Design review of an antibody Fv against rice glutaredoxin-S11

The target is the glutaredoxin domain of monothiol glutaredoxin-S11 from Oryza sativa subsp. japonica. The site covers its N-terminal helix, the loop that follows, and neighboring strand and loop residues. All structures here are computed, and the effect of each replacement is inferred from how a model rates the predicted interface, with nothing measured.

Target sequence: KERLESLVNFSTVMAFIKGTPEEPKCGFSGKLVHILKQEKIPFSSFDILTDDEVRQGLKLLSNWPSYPQLYINGELVGGSDIVMEMHKSGELKKVLSEKGIVA

Starting Fv: VH: QVQLVQSGAEVKKPGSSVKVSCKASGYTFTDYLISWVRQAPGQGLEYLGIILIFAGMMNYNEKFKGRVTITADKSTSTAYMELSSLRSEDTAVYYCARTAYGTLGRSYAFDVWGQGTMVTVSS VL: DVVMTQSPLSLPVTLGQPASISCRSSQSLLQSNGITRLYWFQQRPGQSPRRLIYEVSNRDSGVPDRFSGSGSGTDFTLKISRVEAEDVGVYYCMQESYYRFTFGQGTKLEIK

Folding the sequences together gives this model.
């Protein structure tokens, strides 16, 4: 549990995806990465396919059953669909600006 | 009991690289982070970067991005910091230090320090 | 980037007298969860740094109670109620945010 929390809090914007930002291994992870890159949001990522204990543990910690998962300041924002909706509405940039992560 | 022991002093020429080791003992290496901090003669402390050991994830001070590489070898409980393209202003004592993490995302930085490694860069 | 500014940079003190070191951050260090990750370190001559204070005011084990930390937001203070000879050294404040760290410039405490 403490390990999962250290990982979630390793960066102000932390993405848990299948694959890497350079080579996403599922379409939903790819969409999330695309949004973050398009908005020039600095982020760290963890490839949950490399560690099954992390993969299963984060589902329990967050009470969120799927990937990708995006965390901002250690709090789950949501998966690909929620982040896409926030991006379209402008809410994603607004939240990040209020937190000082983007300009 | 808890201890970080660093490799010995180094003298290097400009343009070369240096790799400093930091061997941990007395605790479970993969349960902590290891950070690197340097101190030029007569100057203050300057943070270089950190590694979350179990995950192999690193963060670096942007000032040094591209020149600093931090790694760890879990089998020997040893962390490494490599600084490339050395310049005379990189002359400093380099320290490793341990950071603990706890519940609720808390962290307790730099609770144990290594003894320091003097790196001298001169022509 | 958070900038930490200490004052004074040089602090000559008479033995037995109090000492006070100021540390100011360029932005508030209060996190949304109510935590402020502000640390103080001591570096005696020829030694590695040693943590004295974490989370503004919590003394580490083995740190004498003549050391105290206080402050909030952007303004923080380390006080030594009565300076002893072994207190000679350089004191650093440091902020932490998501495993990124920034030190102040250091304050050199000397016995005059």

Binder residues are marked HC (heavy chain) or LC (light chain), and unmarked residues belong to the target. Numbering is sequential along each chain.

At the start, HC Leu33, HC Leu52, HC Met57, HC Asn59 and LC Tyr99 surround the target's Phe10. HC Phe54 lies against Arg3 and Leu7, HC Asp31 forms a salt bridge with Arg3, and CDR-H3 runs along the helix.

The first mutant, with tryptophan in place of HC Asn59, leaves predicted binding about the same. The indole keeps contact with Phe10 but loses asparagine's hydrogen bond to that residue's backbone. A new bond from HC Tyr101 to Asn9 may help compensate. The replacement is not kept.

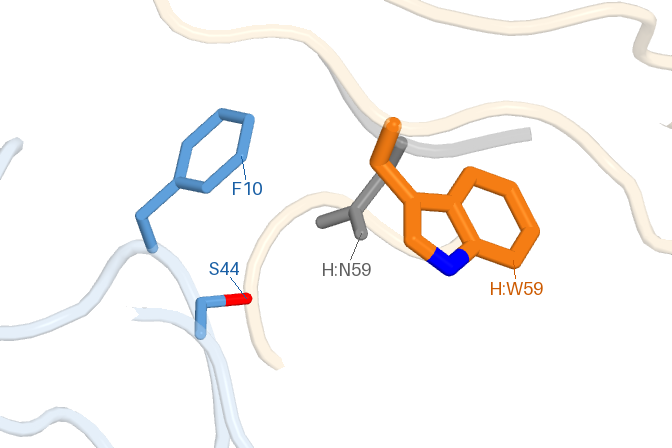
Tryptophan in place of HC Asn59 near Phe10 and Ser44, with the old side chain gray, the new one orange and target residues blue. Each close-up shows one of several predicted models, with close polar atoms joined by dashes; the text counts only contacts that most of the models share.

With leucine in place of HC Phe54 and arginine in place of HC Tyr101, predicted binding is far weaker. The original rings together cover Glu2, Arg3, Ser6 and Leu7. The mutant cannot be placed reliably on the target, and the loss cannot be divided between its replacements.

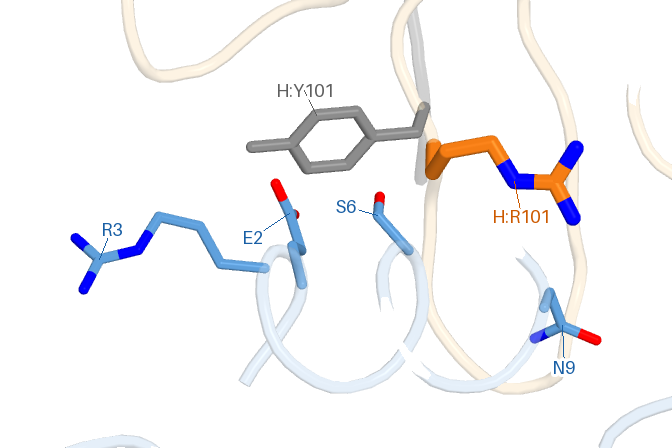
Arginine in place of HC Tyr101, with target Glu2, Arg3, Ser6 and Asn9.

Glutamate in place of HC Phe54 is predicted to diminish binding sharply, again without a dependable pose. Although glutamate could in principle pair with Arg3, the surface formed by Leu7 and the arginine's aliphatic stem probably needs a nonpolar partner.

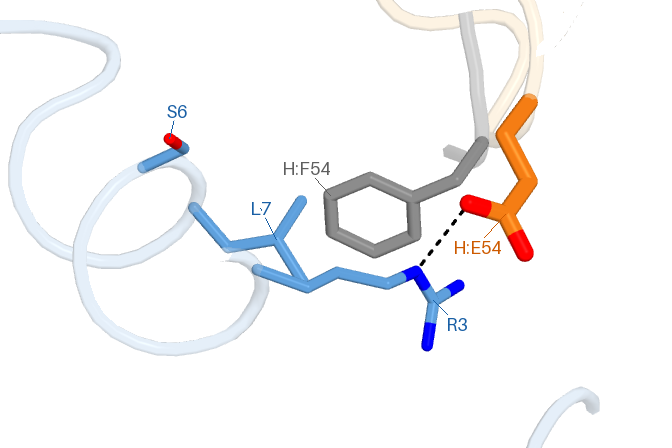
Glutamate in place of HC Phe54, beside target Arg3, Ser6 and Leu7.

Glutamine in place of HC Thr30, in CDR-H1, scores level with the parent sequence and is set aside. Threonine hydrogen-bonds to Arg3 whereas glutamine only grazes it, suggesting that this bonding is dispensable.

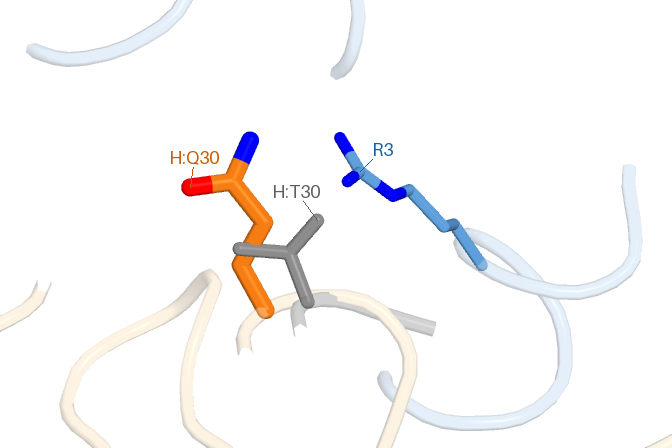
Glutamine in place of HC Thr30, beside target Arg3.

The mutant with lysine in place of HC Met58 and leucine in place of HC Tyr101 outperforms the parent sequence in silico. Either residue at HC 58 only brushes Phe10. Leucine keeps tyrosine's contact with Ser6 but gives up Glu2 and Arg3, while LC Tyr99 gains Ser6 and LC Arg100 bonds to the Phe10 backbone. The light chain may be settling closer, though neither replacement can be credited alone. Both are carried forward.

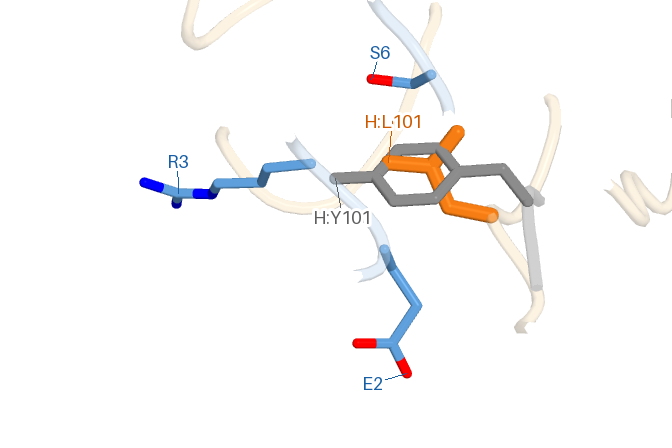
Leucine in place of HC Tyr101, with target Glu2, Arg3 and Ser6.

Alanine in place of HC Leu33 is predicted to boost binding and joins the parent sequence. By now this CDR-H1 leucine has no consistent contact with the target, and neither does alanine, so the contacts do not explain the gain.

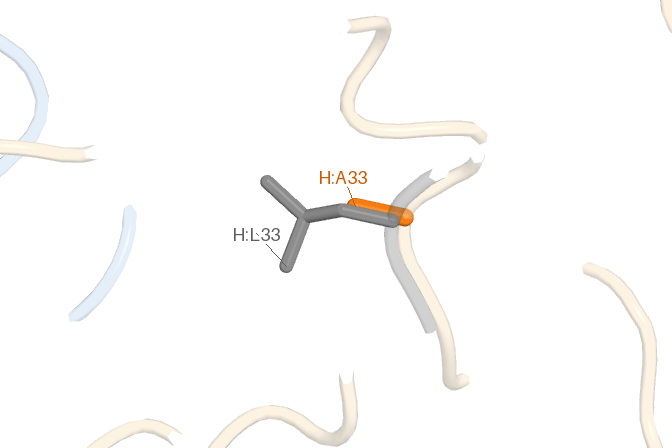
Alanine in place of HC Leu33, with no target residue near enough to draw.

Histidine in place of HC Gly102 makes little difference to the score, so glycine stays. The ring rests on Glu2, which glycine scarcely reaches, and HC Leu104 picks up Lys1. However, HC Leu101 leaves Ser6, so CDR-H3 appears merely to trade contacts.

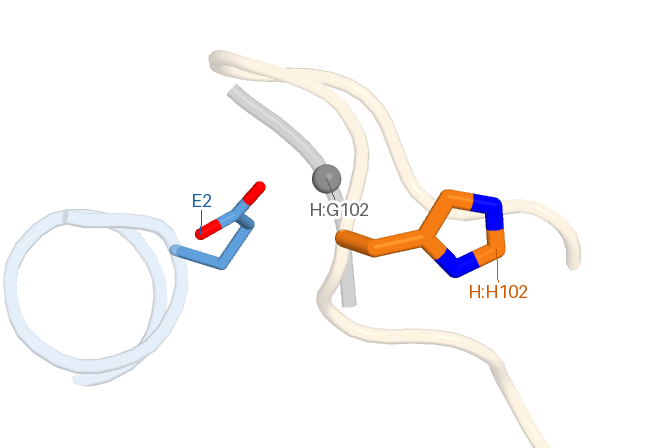
Histidine in place of HC Gly102, beside target Glu2.

Threonine in place of LC Tyr98 is inferior by the score. This CDR-L3 tyrosine spreads over Asn9, Ser11, Thr12 and Asn73 and hydrogen-bonds to Asn73. Threonine retains only Ser11, apparently being too short to span these loops despite its hydroxyl.

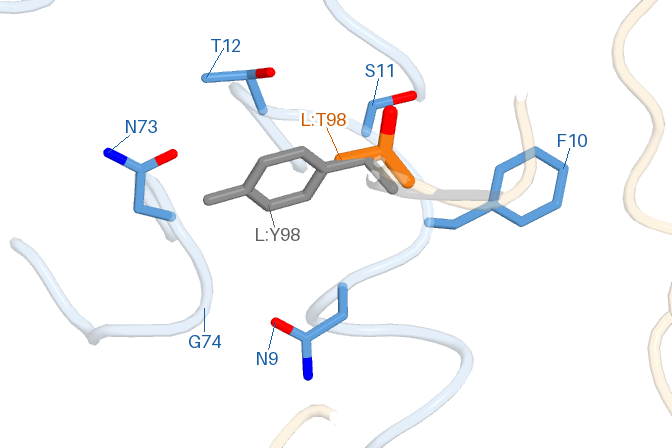
Threonine in place of LC Tyr98, with target Asn9, Ser11, Thr12 and Asn73.

A mutant combining tryptophan in place of HC Ile50 with threonine in place of LC Tyr99 underperforms severely in silico. Both original residues touch Phe10, and the tyrosine also meets Ser6 and Asn9. No trustworthy pose emerges. Crowding one side of Phe10, uncovering the other, or both could be responsible.

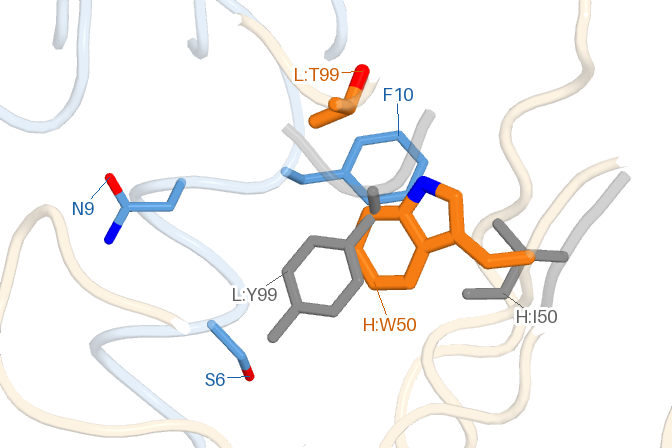
Tryptophan in place of HC Ile50 and threonine in place of LC Tyr99, with target Ser6, Asn9 and Phe10.

Predicted binding is much weaker with methionine in place of HC Asn59. Both side chains contact Phe10, and HC Met57 even gains Leu7, leaving the drop unexplained. Bulk alone is an unlikely cause, since tryptophan is tolerated here, albeit in an earlier parent sequence.

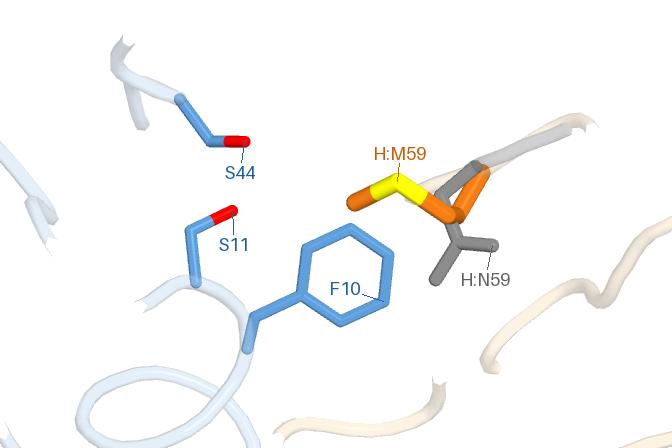
Methionine in place of HC Asn59, near target Phe10, Ser11 and Ser44.

Serine in place of HC Leu104 is slightly superior by the score and is adopted. The backbone hydrogen bond to Glu5 persists, consistent with a position that works through its main chain. No contact change accounts for the small gain.

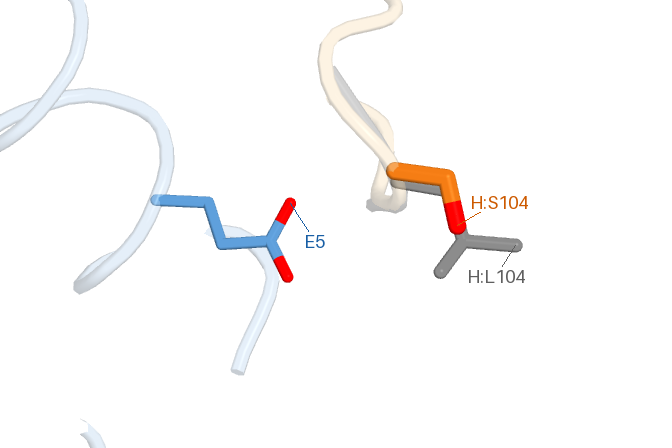
Serine in place of HC Leu104, beside target Glu5.

Together, tyrosine in place of HC Ala55 and valine in place of HC Met57 are predicted to diminish binding greatly. Where alanine only skims Leu7 and Phe46, tyrosine presses on both, plus the target's Arg3 and Val54. Valine keeps methionine's Phe10 and Phe46 and adds Leu7. Yet HC Phe54 loses Leu7, and hydrogen bonds from HC Thr30 to Arg3 and LC Arg100 to Ser11 disappear. The new contacts may displace a better arrangement.

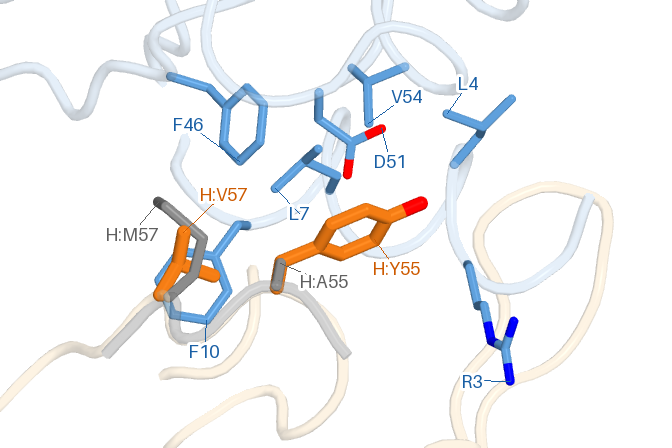
Tyrosine in place of HC Ala55 and valine in place of HC Met57, with target Arg3, Leu7, Phe10, Phe46 and Val54.

Arginine in place of HC Leu101 is far inferior by the score. It reaches beyond Ser6 to Glu5 and Asn9, but despite some gains elsewhere, HC Ser104 loses its bond to Glu5, HC Met57 leaves Phe46 and HC Asn59 leaves Phe10. The long, charged side chain plausibly shifts how the Fv sits.

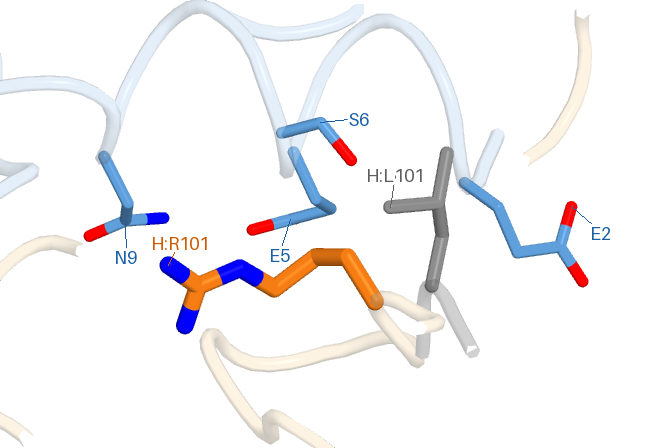
Arginine in place of HC Leu101, with target Glu2, Glu5, Ser6 and Asn9.

With phenylalanine in place of HC Leu52 and valine in place of HC Met57, predicted binding is far weaker. The original pair flanks Phe10, extending to Ser6 and Phe46 respectively, and the mutant's pose is too uncertain to interpret. This valine also appears in an earlier losing pair, but is never tested alone.

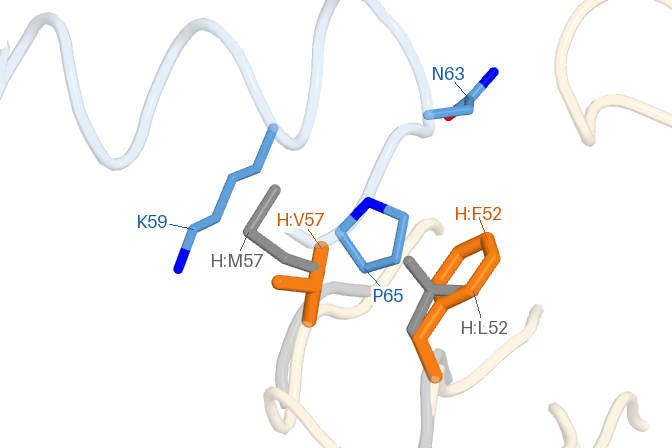
Phenylalanine in place of HC Leu52 and valine in place of HC Met57, with the old binder overlaid on the new pose near target Lys59, Asn63 and Pro65.

Tyrosine in place of HC Thr103 underperforms in silico. Threonine sits against Lys1 and Glu2, whereas tyrosine keeps only Glu2, suggesting that a compact side chain better fits the start of the helix.

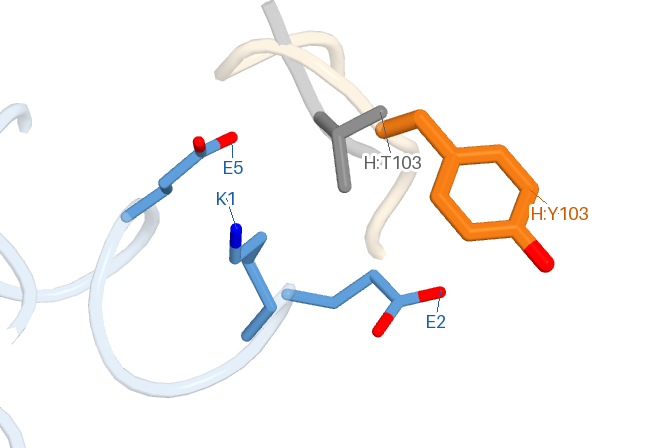
Tyrosine in place of HC Thr103, with target Lys1, Glu2 and Glu5.

Arginine in place of HC Ser104 leaves predicted binding essentially unchanged, and serine stays. The backbone bond to Glu5 survives, with no added salt bridge. Hydrogen bonds from HC Thr30 to Arg3 and LC Arg100 to Ser11 are lost at little apparent cost.

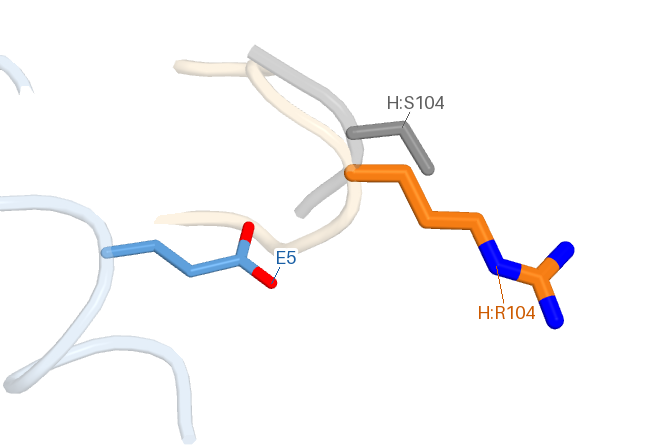
Arginine in place of HC Ser104, beside target Glu5.

The best design carries HC Ala33, HC Lys58, HC Leu101 and HC Ser104. Its predicted binding is far stronger than that of the starting Fv, and its interface is modelled with confidence.

Final Fv: VH: QVQLVQSGAEVKKPGSSVKVSCKASGYTFTDYAISWVRQAPGQGLEYLGIILIFAGMKNYNEKFKGRVTITADKSTSTAYMELSSLRSEDTAVYYCARTALGTSGRSYAFDVWGQGTMVTVSS VL: DVVMTQSPLSLPVTLGQPASISCRSSQSLLQSNGITRLYWFQQRPGQSPRRLIYEVSNRDSGVPDRFSGSGSGTDFTLKISRVEAEDVGVYYCMQESYYRFTFGQGTKLEIK

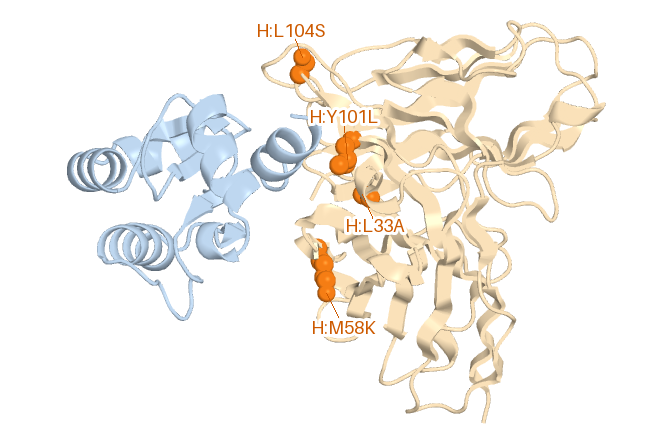
The final complex, with the target pale blue, the binder pale orange and side chains that differ from the start as orange spheres.

The predictions favor a largely nonpolar enclosure for Phe10, built from aliphatic HC Ile50, HC Leu52 and HC Met57 and aromatic LC Tyr99, with HC Asn59 alongside. They also favor an aromatic ring on each flank: HC Phe54 over Arg3 and Leu7, and LC Tyr98 reaching Asn73. The HC Asp31 salt bridge to Arg3 remains, though its value is untested.

Along the helix, the preferred CDR-H3 has leucine at HC 101 (gained together with HC Lys58), compact threonine at HC 103, and a backbone bond to Glu5 from HC 104, where the side chain matters little. Alanine is preferred to leucine at HC 33. The predictions argue against glutamate at HC 54, methionine at HC 59, arginine at HC 101 and shortening LC Tyr98. Added bulk at HC 50, 52 or 55 also warrants caution, although that evidence comes only from paired replacements.